Client: The target is a thioesterase from Actinomycetes, possibly a single domain of it.

Target sequence: MFEADSPWIRRAAREKPALRLICVPYGGGGASIFHSLAGFMPESIEVVALQLPGREDRSGEAPPTSLRRLVHTCAIALGPYCAMPFAFYGHCAGALLAFELAHQINARFGARPAHFIAAAQHAPHVPPTSLLLRELPDDVLLDTVRQRGGLPDAVAENTELTAFLLPLLQSDFKLWRQYDYVPKKPMQCPVTALHGAGDDVTEASSIKAWQEHTSADFAYHEVAGGHYFINEMTVDTARLISRRLTLG

Starting minibinder: SKSRKILKKIFKEIKKSDDLKELVELISEAIKLLRKVKLDEKESKKNKKEISKFVGKLFYLFYSRVAEQQ

The predicted pose of the binder on its target:
């Protein structure tokens, strides 16, 4: 399915793609969460998913502990993939990483994304909720992620699997508590903000605030599913994404 | 290797299972094996890399099977 071009890259290779969609997962998630999205994309769109340390086939590595270093390393790893038209899809915390990457890649290589998709995440300048500012006990964190659709019940109830996942979840949440928004010039590409209809974590106003981060077209769309709707990707949502990427 | 044989068996079981609880137990076993291999100082870097690559295949298969159950 995905090809591992490097430790950091999982690519759903297309023969002659016109656009690369760089996909950045939510906290605790790996590149495989983009499996369904990649399958729905037309032949013209090649998904390039980031695989961060500490998860899935990188589960023997320490998870990231420095956001600044993570942005730096990912930008370098993505450099070869920005030589043709590319766009970003970031889910939840992945939207913040993608935002920082878009600016870092522009600063390093002069490359700009053709489109930026922010899914299930408040705009970077909107203050985080109090829950995101606090370290939670393992059972509370697990239950919170489970209730929001981030883990199937069977996964959350398996003691051995959660023993491997909880340190990763704690580490990723701790990482994102470090996020300190620094004002930047608006992106010069269209921005599409996606909000799950069942998402009780993010307010529509906070997601619509992504409009402040583009000098081009902005669109807000409500889609089927909850906060982690990427895990239950529908044909309709995937078609919306591909239409935004190809027709604007 | 013994680890590869175990992972090949897990792959076959994930392909045929229709039970989400069983799928979760199978992928949990694969993660456990990977961590054991990664922490084994006597294990070659080549084998560690090959086992990691195989576990990656198992994760993509696992999520495909989970999606079919929903």
């Amino acid at each position: 399915m995905f090809e591992a071009d490097s430790p950091w890259i999982r690519r759903a290779a297309r023969e002659k793609p016109a656009l690369r969609l760089i996909c950045v997962p939510y906290g605790g998630g790996g590149a495989s969460i983009f499996h369904s999205l990649a399958g729905f994309m037309p032949e013209s769109i090649e998904v390039v998913a980031l695989q961060l340390p500490g998860r899935e086939d990188r589960s023997g590595e320490a998870p990231p502990t420095s956001l600044r270093r993570l942005v730096h390393t990912c930008a370098i790893a993505l450099g070869p993939y920005c030589a043709m038209p590319f766009a970003f899809y970031g889910h939840c915390a992945g939207a913040l990483l993608a935002f920082e990457l878009a600016h870092q890649i522009n600063a390093r290589f002069g490359a700009r994304p053709a489109h930026f998709i922010a899914a299930a995440q408040h705009a970077p300048h909107v203050p985080p909720t109090s829950l995101l500012l606090r370290e939670l006990p393992d059972d509370v964190l697990l239950d919170t992620v489970r209730q929001r659709g981030g883990l199937p019940d069977a996964v959350a109830e398996n003691t051995e699997l959660t023993a491997f996942l909880l340190p990763l979840l704690q580490s990723d949440f701790k990482l994102w508590r470090q996020y300190d928004y620094v004002p930047k010039k608006p992106m010069q590409c269209p921005v599409t903000a996606l909000h799950g209809a069942g998402d009780d974590v993010t307010e529509a106003s906070s997601i619509k605030a992504w409009q402040e981060h583009t000098s081009a077209d902005f669109a807000y769309h409500e889609v089927a599913g909850g906060h982690y709707f990427i895990n239950e990707m529908t044909v309709d949502t995937a078609r919306l994404i591909s239409r935004r990427l190809t027709l604007g | 290797s013994k680890s590869r044989k175990i992972l090949k068996k897990i792959f076959k079981e994930i392909k045929k299972s229709d039970d989400l609880k069983e799928l979760v137990e199978l992928i949990s076993e694969a993660i456990k094996l990977l961590r054991k291999v990664k922490l084994d100082e006597k294990e070659s870097k080549k084998n560690k890399k090959e086992i990691s690559k195989f576990v990656g295949k198992l994760f993509y298969l696992f999520y495909s099977r989970v999606a079919e159950q929903q």

Consultant: All the structures and binding effects we discuss are computed predictions, not measurements.

Client: Take a binder with phenylalanine in place of Ile27, tyrosine in place of Glu29 and isoleucine in place of Leu34. Ile27 grazes the target's Leu161, Glu29 lies near its like-charged Glu160, and Leu34 brushes its Ser59. Does the binder become less sticky?

Consultant: Yes, it is predicted to be less sticky. The mutant has no reliable docked position, so its contacts cannot tell us which swap is responsible. The starting design remains the parent sequence.

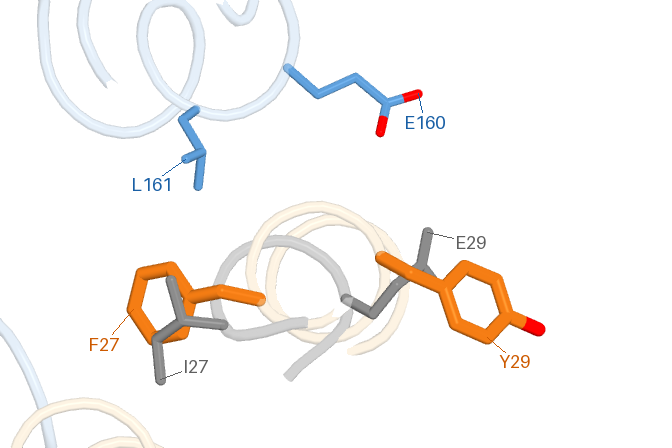
Phenylalanine in place of Ile27 and tyrosine in place of Glu29 near the target's Glu160 and Leu161, with old side chains gray, new ones orange and target residues blue. Only one of the repeated predictions is pictured each time, with dashes for its possible hydrogen bonds; the text follows the consensus of the predictions, so the two can differ.

Client: The binder's Ser64 just reaches the target's His35. Does lysine in place of Ser64 tend to improve or spoil binding?

Consultant: It seems to do neither in the model, so the parent stays. Lysine rests against His35, but that added contact apparently brings little.

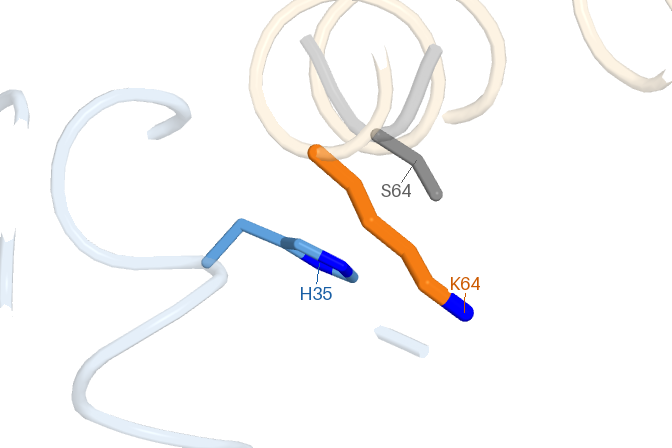
Lysine in place of Ser64, beside the target's His35.

Client: Tyr60 of the binder lies against the target's Phe2 and Ser32. Which way does phenylalanine in place of Tyr60 shift affinity?

Consultant: Upward; predicted affinity rises, and this becomes the parent sequence. The ring keeps those partners and adds the target's Arg10, Ala31 and Glu56, while the binder's Ala67 meets His35. Without a hydroxyl to accommodate, the ring probably settles in more snugly.

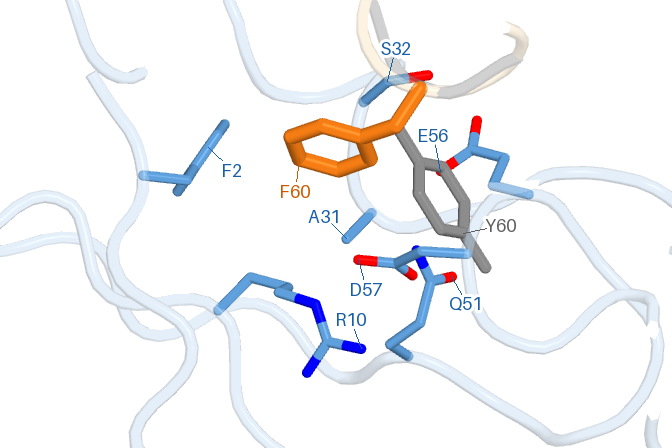
Phenylalanine in place of Tyr60, among the target's Phe2, Arg10, Ala31, Ser32 and Glu56.

Client: Consider valine in place of Leu20, leucine in place of Phe59 and glutamine in place of Tyr63. On the target, Leu20 touches Ala154, Phe59 touches Leu161 and Phe164, and Tyr63 touches Glu56. Are these swaps worth keeping?

Consultant: No, predicted binding declines. The binder shifts: Val20 has no stable partner, Leu59 moves to the target's Pro152, and Gln63 hydrogen-bonds to the backbone of its Ile33. The binder's Phe60 also leaves Phe2 and Arg10. Shrinking these side chains together may loosen the fit, but none can be blamed individually.

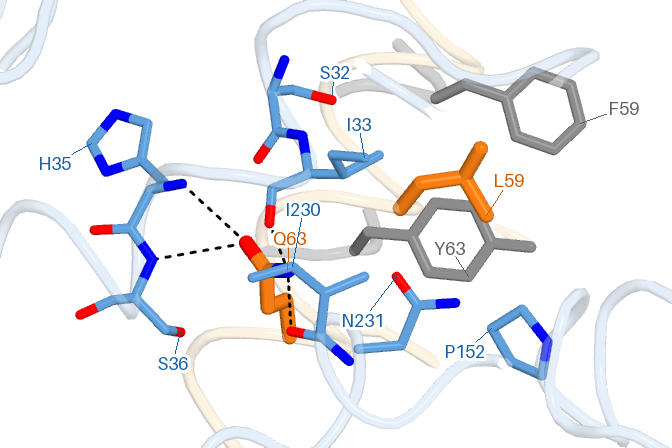
Glutamine in place of Tyr63 and leucine in place of Phe59, with the target's Ser32, Ile33 and Pro152, the old binder overlaid on the new pose.

Client: The binder's Glu68 leans on the target's His35 and hydrogen-bonds to it. With aspartate in place of Glu68, is the binder less sticky?

Consultant: No, it is modelled as about equally sticky, and Glu68 stays. The shorter acid gives up the packing but keeps the hydrogen bond, suggesting that this packing matters little.

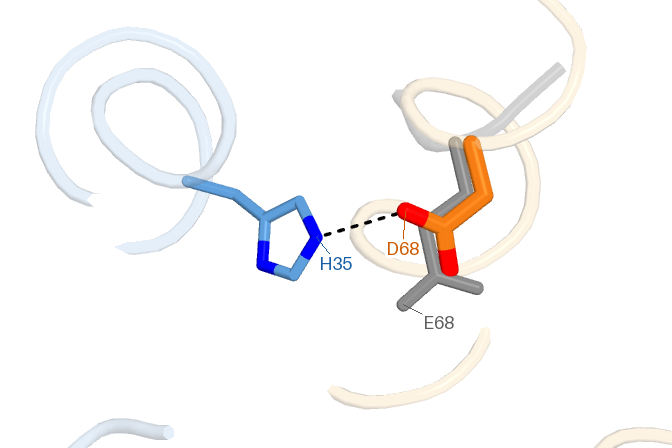
Aspartate in place of Glu68, next to the target's His35.

Client: In the current parent, Ser64 rests on the target's His35. Does leucine in place of Ser64 help or hurt?

Consultant: It improves predicted binding greatly and joins the parent sequence. Leucine reaches the target's Phe2 and Ser32 as well as His35. A branched, nonpolar side chain probably covers the surface between those rings in a way that neither small serine nor charged lysine can.

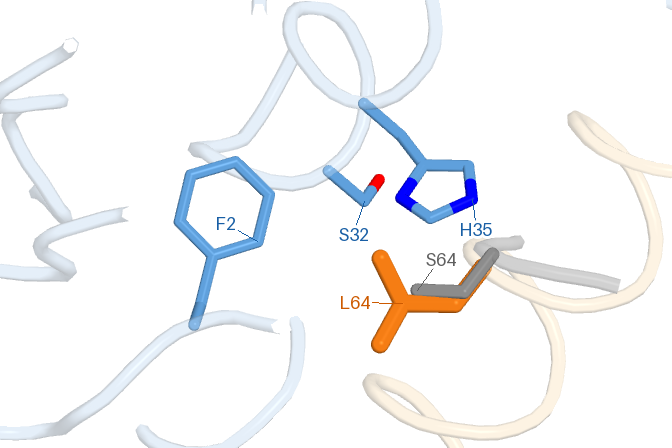
Leucine in place of Ser64, with the target's Phe2, Ser32 and His35.

Client: The binder's Phe62 sits against the target's Val155 and Leu161. Where does lysine in place of Phe62 send affinity?

Consultant: Sharply downward in the prediction, so Phe62 stays. Lysine ends up at the target's Pro152 as the binder moves, and the backbone hydrogen bond from the binder's Gly56 to the target's Asp57 disappears. Valine and leucine offer a greasy surface that presumably suits a ring far better than a charge.

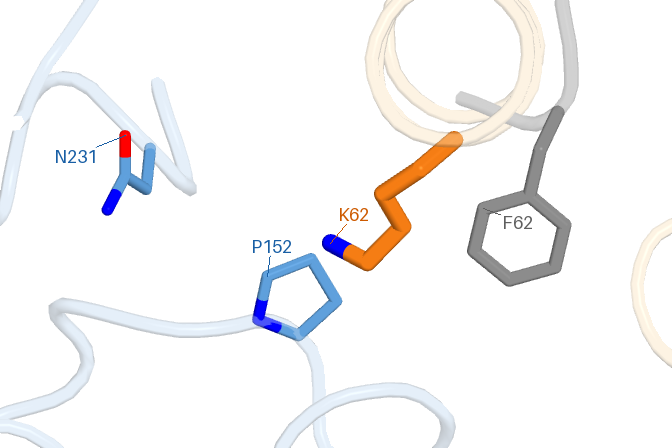
Lysine in place of Phe62, with the target's Pro152 and Asn231, the old binder overlaid on the new pose.

Client: What about lysine in place of Arg35, leucine in place of Phe59 and asparagine in place of Tyr63? Arg35 forms a salt bridge with the target's Glu160, Phe59 contacts its Glu56, Leu161 and Phe164, and Tyr63 lies on its Glu56. Would you keep them?

Consultant: Yes, computed binding improves, and all three enter the parent sequence. Lys35 preserves the salt bridge, Leu59 retains Glu56 and Phe164, and Asn63 gains a hydrogen bond to Glu56, although the binder's Ser28 loses one to the target's Asn158. The credit cannot be divided. Leu59 also appeared in an earlier mutant that fared worse, so its neighboring swaps evidently matter.

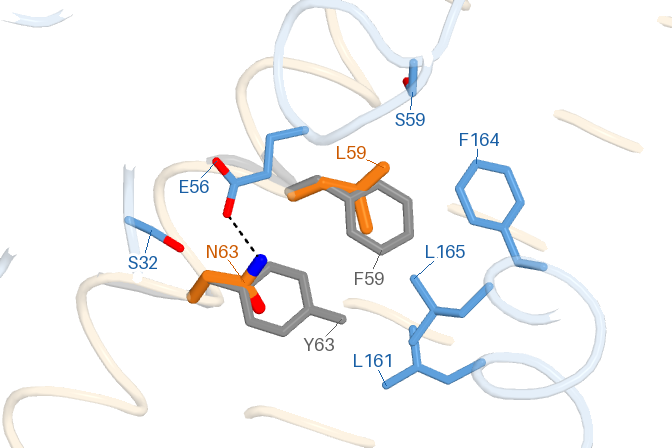
Leucine in place of Phe59 and asparagine in place of Tyr63, near the target's Glu56, Leu161 and Phe164.

Client: The binder's Leu64 nestles against the target's Phe2, Ser32 and His35. Does lysine in place of Leu64 make it less sticky?

Consultant: Yes, far less sticky by prediction, and leucine stays. Lysine finds no lasting contact, and in the shifted pose the binder's Leu20 and Val24 leave the target's Ala154. Lysine only matched serine earlier, so the loss probably reflects giving up leucine's hydrophobic fit.

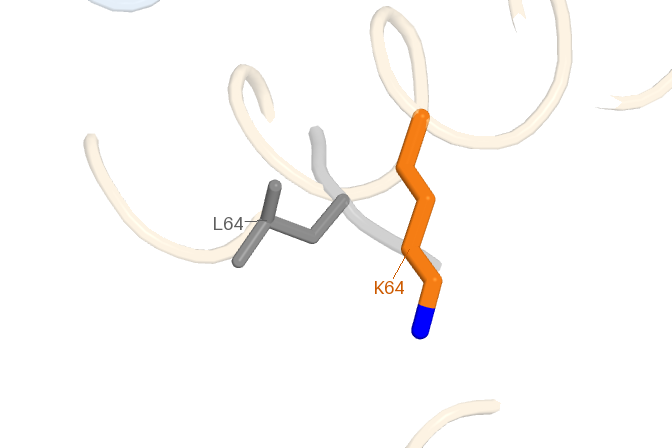
Lysine in place of Leu64, the old binder overlaid on the new pose, with no target residue close enough to draw.

Client: The binder's Lys35 pairs with the target's Glu160. Does arginine in place of Lys35 improve or spoil binding?

Consultant: Neither, according to the model, so lysine remains. Arginine makes the same salt bridge, and either positive side chain appears to serve. The earlier gain therefore probably came from the swaps at binder positions 59 and 63.

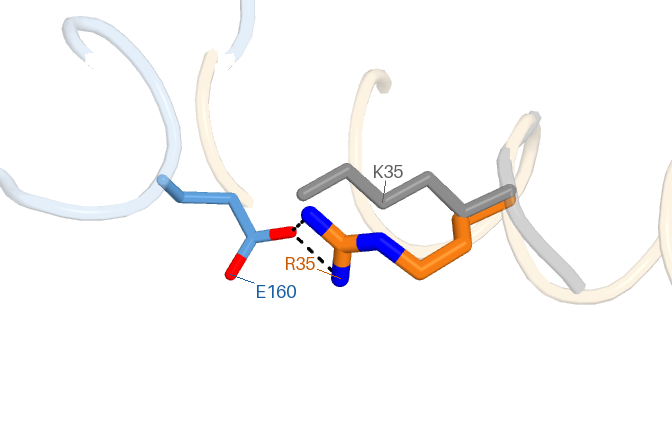
Arginine in place of Lys35, with the target's Glu160.

Client: Ala67 of the binder touches the target's His35. Which direction does affinity take with aspartate in place of Ala67?

Consultant: Predicted affinity falls steeply, and alanine is retained. Aspartate hydrogen-bonds to the target's His35 and Ser36, but the binder is displaced, and its Val24 loses the target's Ala154 and Val155. The larger, charged group may fit only by moving the whole binder, at a cost the new bonds do not repay.

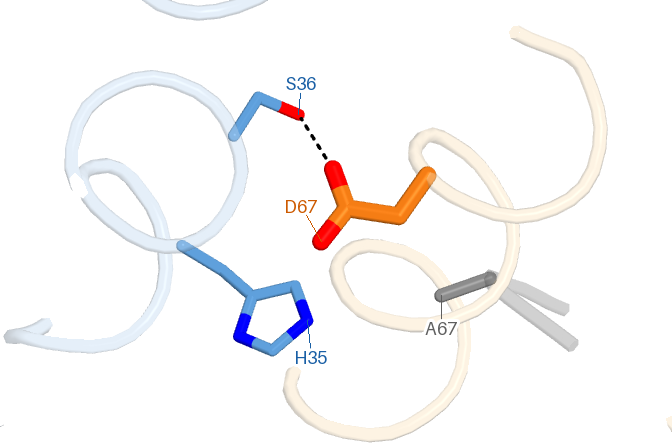
Aspartate in place of Ala67, with the target's His35 and Ser36, the old binder overlaid on the new pose.

Client: Suppose we put leucine in place of Ile31, leucine in place of Phe60 and serine in place of Leu64. On the target, Ile31 meets Glu160, Leu161 and Phe164; Phe60 meets Phe2, Arg10, Ala31, Ser32, Glu56 and Asp57; and Leu64 meets Phe2, Ser32 and His35. Is that worth adopting?

Consultant: No, modelled binding declines severely. Leu31 keeps the same partners, but the pose changes, Leu60 touches only the target's His35, and Ser64 has no steady contact. Serine was already much poorer than leucine there, and losing the ring probably adds to the damage, though this mutant cannot separate the effects.

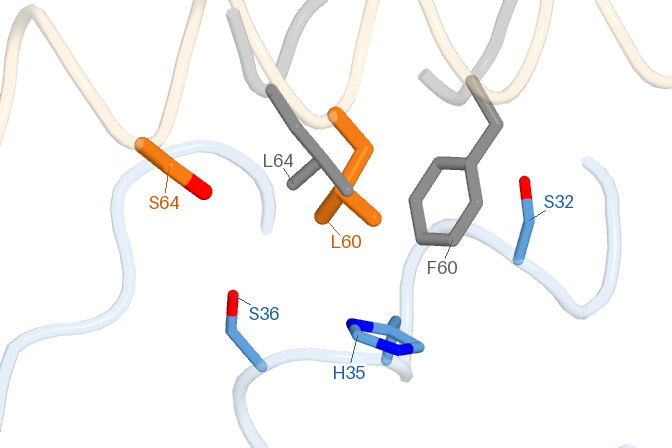
Leucine in place of Phe60 and serine in place of Leu64, with the target's Ser32, His35 and Ser36, the old binder overlaid on the new pose.

Client: With isoleucine in place of Leu64, again at the target's Phe2, Ser32 and His35, does the binder lose stickiness?

Consultant: No, it is predicted to be about as sticky, and the parent is unchanged. Isoleucine reaches the same residues, suggesting that nonpolar bulk matters more than where the side chain branches.

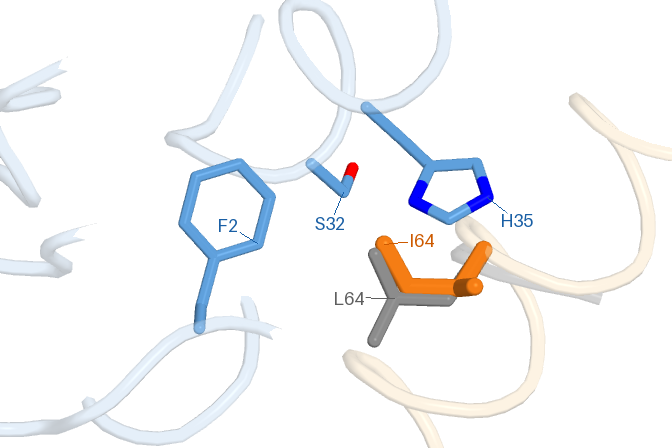
Isoleucine in place of Leu64, against the target's Phe2, Ser32 and His35.

Client: The binder's Asn63 touches and hydrogen-bonds to the target's Glu56. Does phenylalanine in place of Asn63 tend to improve or spoil binding?

Consultant: It seems to do neither computationally, so asparagine stays. The ring lies against Glu56 and reaches the target's Leu165. Extra packing may offset the lost hydrogen bond, which does not look essential.

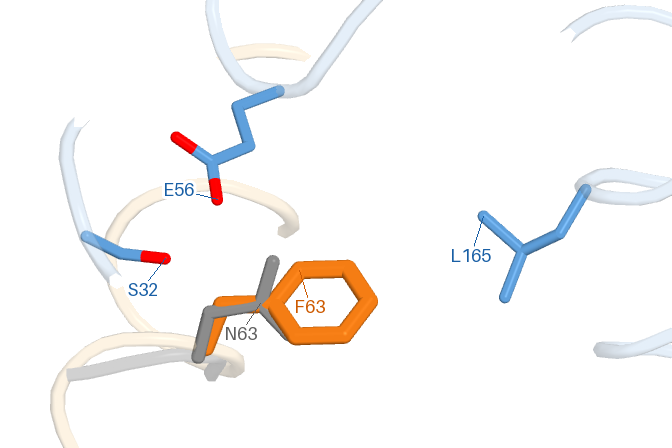
Phenylalanine in place of Asn63, with the target's Ser32, Glu56 and Leu165.

Client: Take glycine in place of Lys35, valine in place of Lys57 and threonine in place of Val66. Lys35 makes the salt bridge to the target's Glu160, while Lys57 and Val66 only skim its Asp57 and Pro152, respectively. How does affinity shift?

Consultant: Strongly downward in the model, so the parent stands. None of the new residues holds a stable contact, and the binder slips off the target's Ala154 and Val155. Glycine removes the salt bridge and may destabilize its helix, a plausible cause, but the other swaps could contribute.

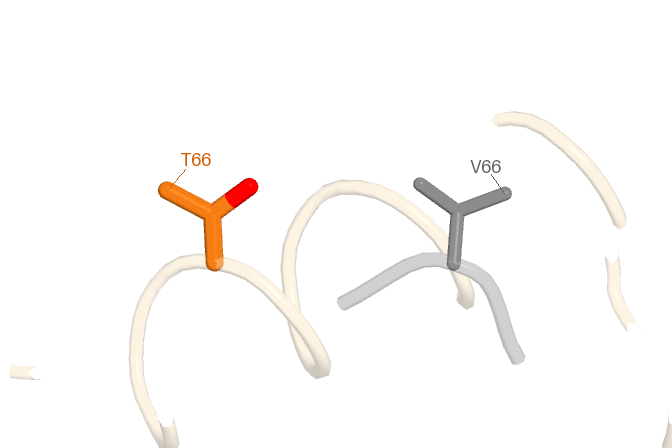
Threonine in place of Val66, the old binder overlaid on the new pose, with no target residue near enough to show.

Client: Would isoleucine in place of Val66, which only grazes the target's Pro152, be worth keeping?

Consultant: Not especially; predicted binding barely changes, so valine remains. Isoleucine also just brushes Pro152, and its extra carbon apparently finds little to cover.

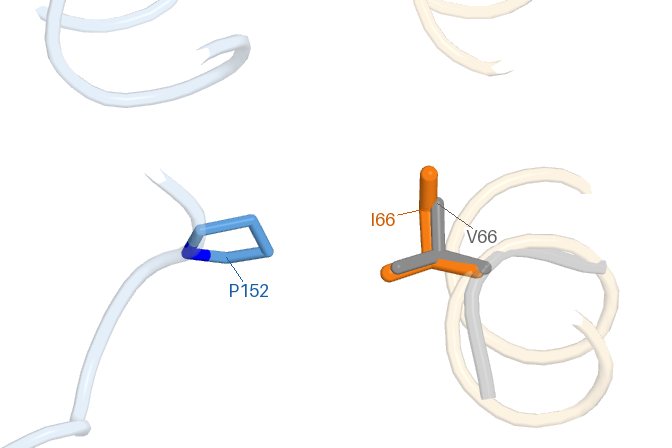
Isoleucine in place of Val66, near the target's Pro152.

Client: Which design is best overall?

Consultant: The parent sequence carrying Lys35, Leu59, Phe60, Asn63 and Leu64. It is predicted to bind far better than the starting design, with a confidently modelled interface.

Final sequence: SKSRKILKKIFKEIKKSDDLKELVELISEAIKLLKKVKLDEKESKKNKKEISKFVGKLLFLFNLRVAEQQ

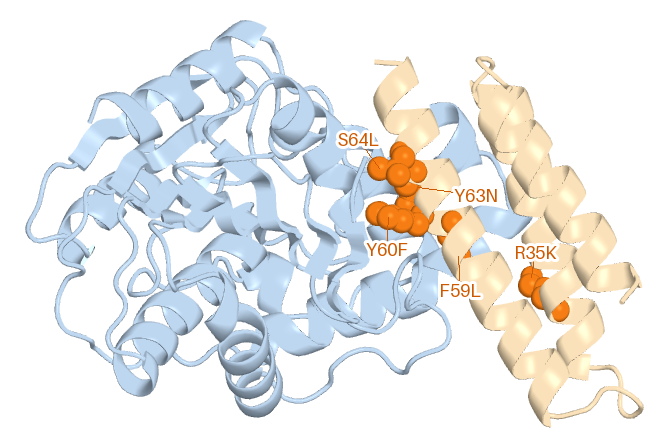
The whole final complex, with the target pale blue, the binder pale orange and side chains that differ from the start as orange spheres.

Client: What does this target want from a binder?

Consultant: The predictions favor hydrophobic anchors on the binder's third helix: phenylalanine at 60 and leucine or isoleucine at 64 around the target's Phe2 and Ser32, and phenylalanine at 62 against its Val155 and Leu161. From the second helix, Leu20, Val24, Ile27 and Ile31 cover the target's surface from Ala154 to Phe164, joined at Phe164 by the third helix's Leu59.

Polar contacts appear more flexible. Binder position 35 takes lysine or arginine opposite the target's Glu160, position 68 takes either acid beside its His35, and position 63 accepts asparagine or phenylalanine at its Glu56.

The predictions argue against lysine replacing the anchors at 62 or 64, serine at 64, and aspartate replacing the small Ala67. They also favor preserving the pose, including the backbone hydrogen bond from the binder's Gly56 to the target's Asp57: every mutant modelled in a shifted position fares worse, even when it gains hydrogen bonds.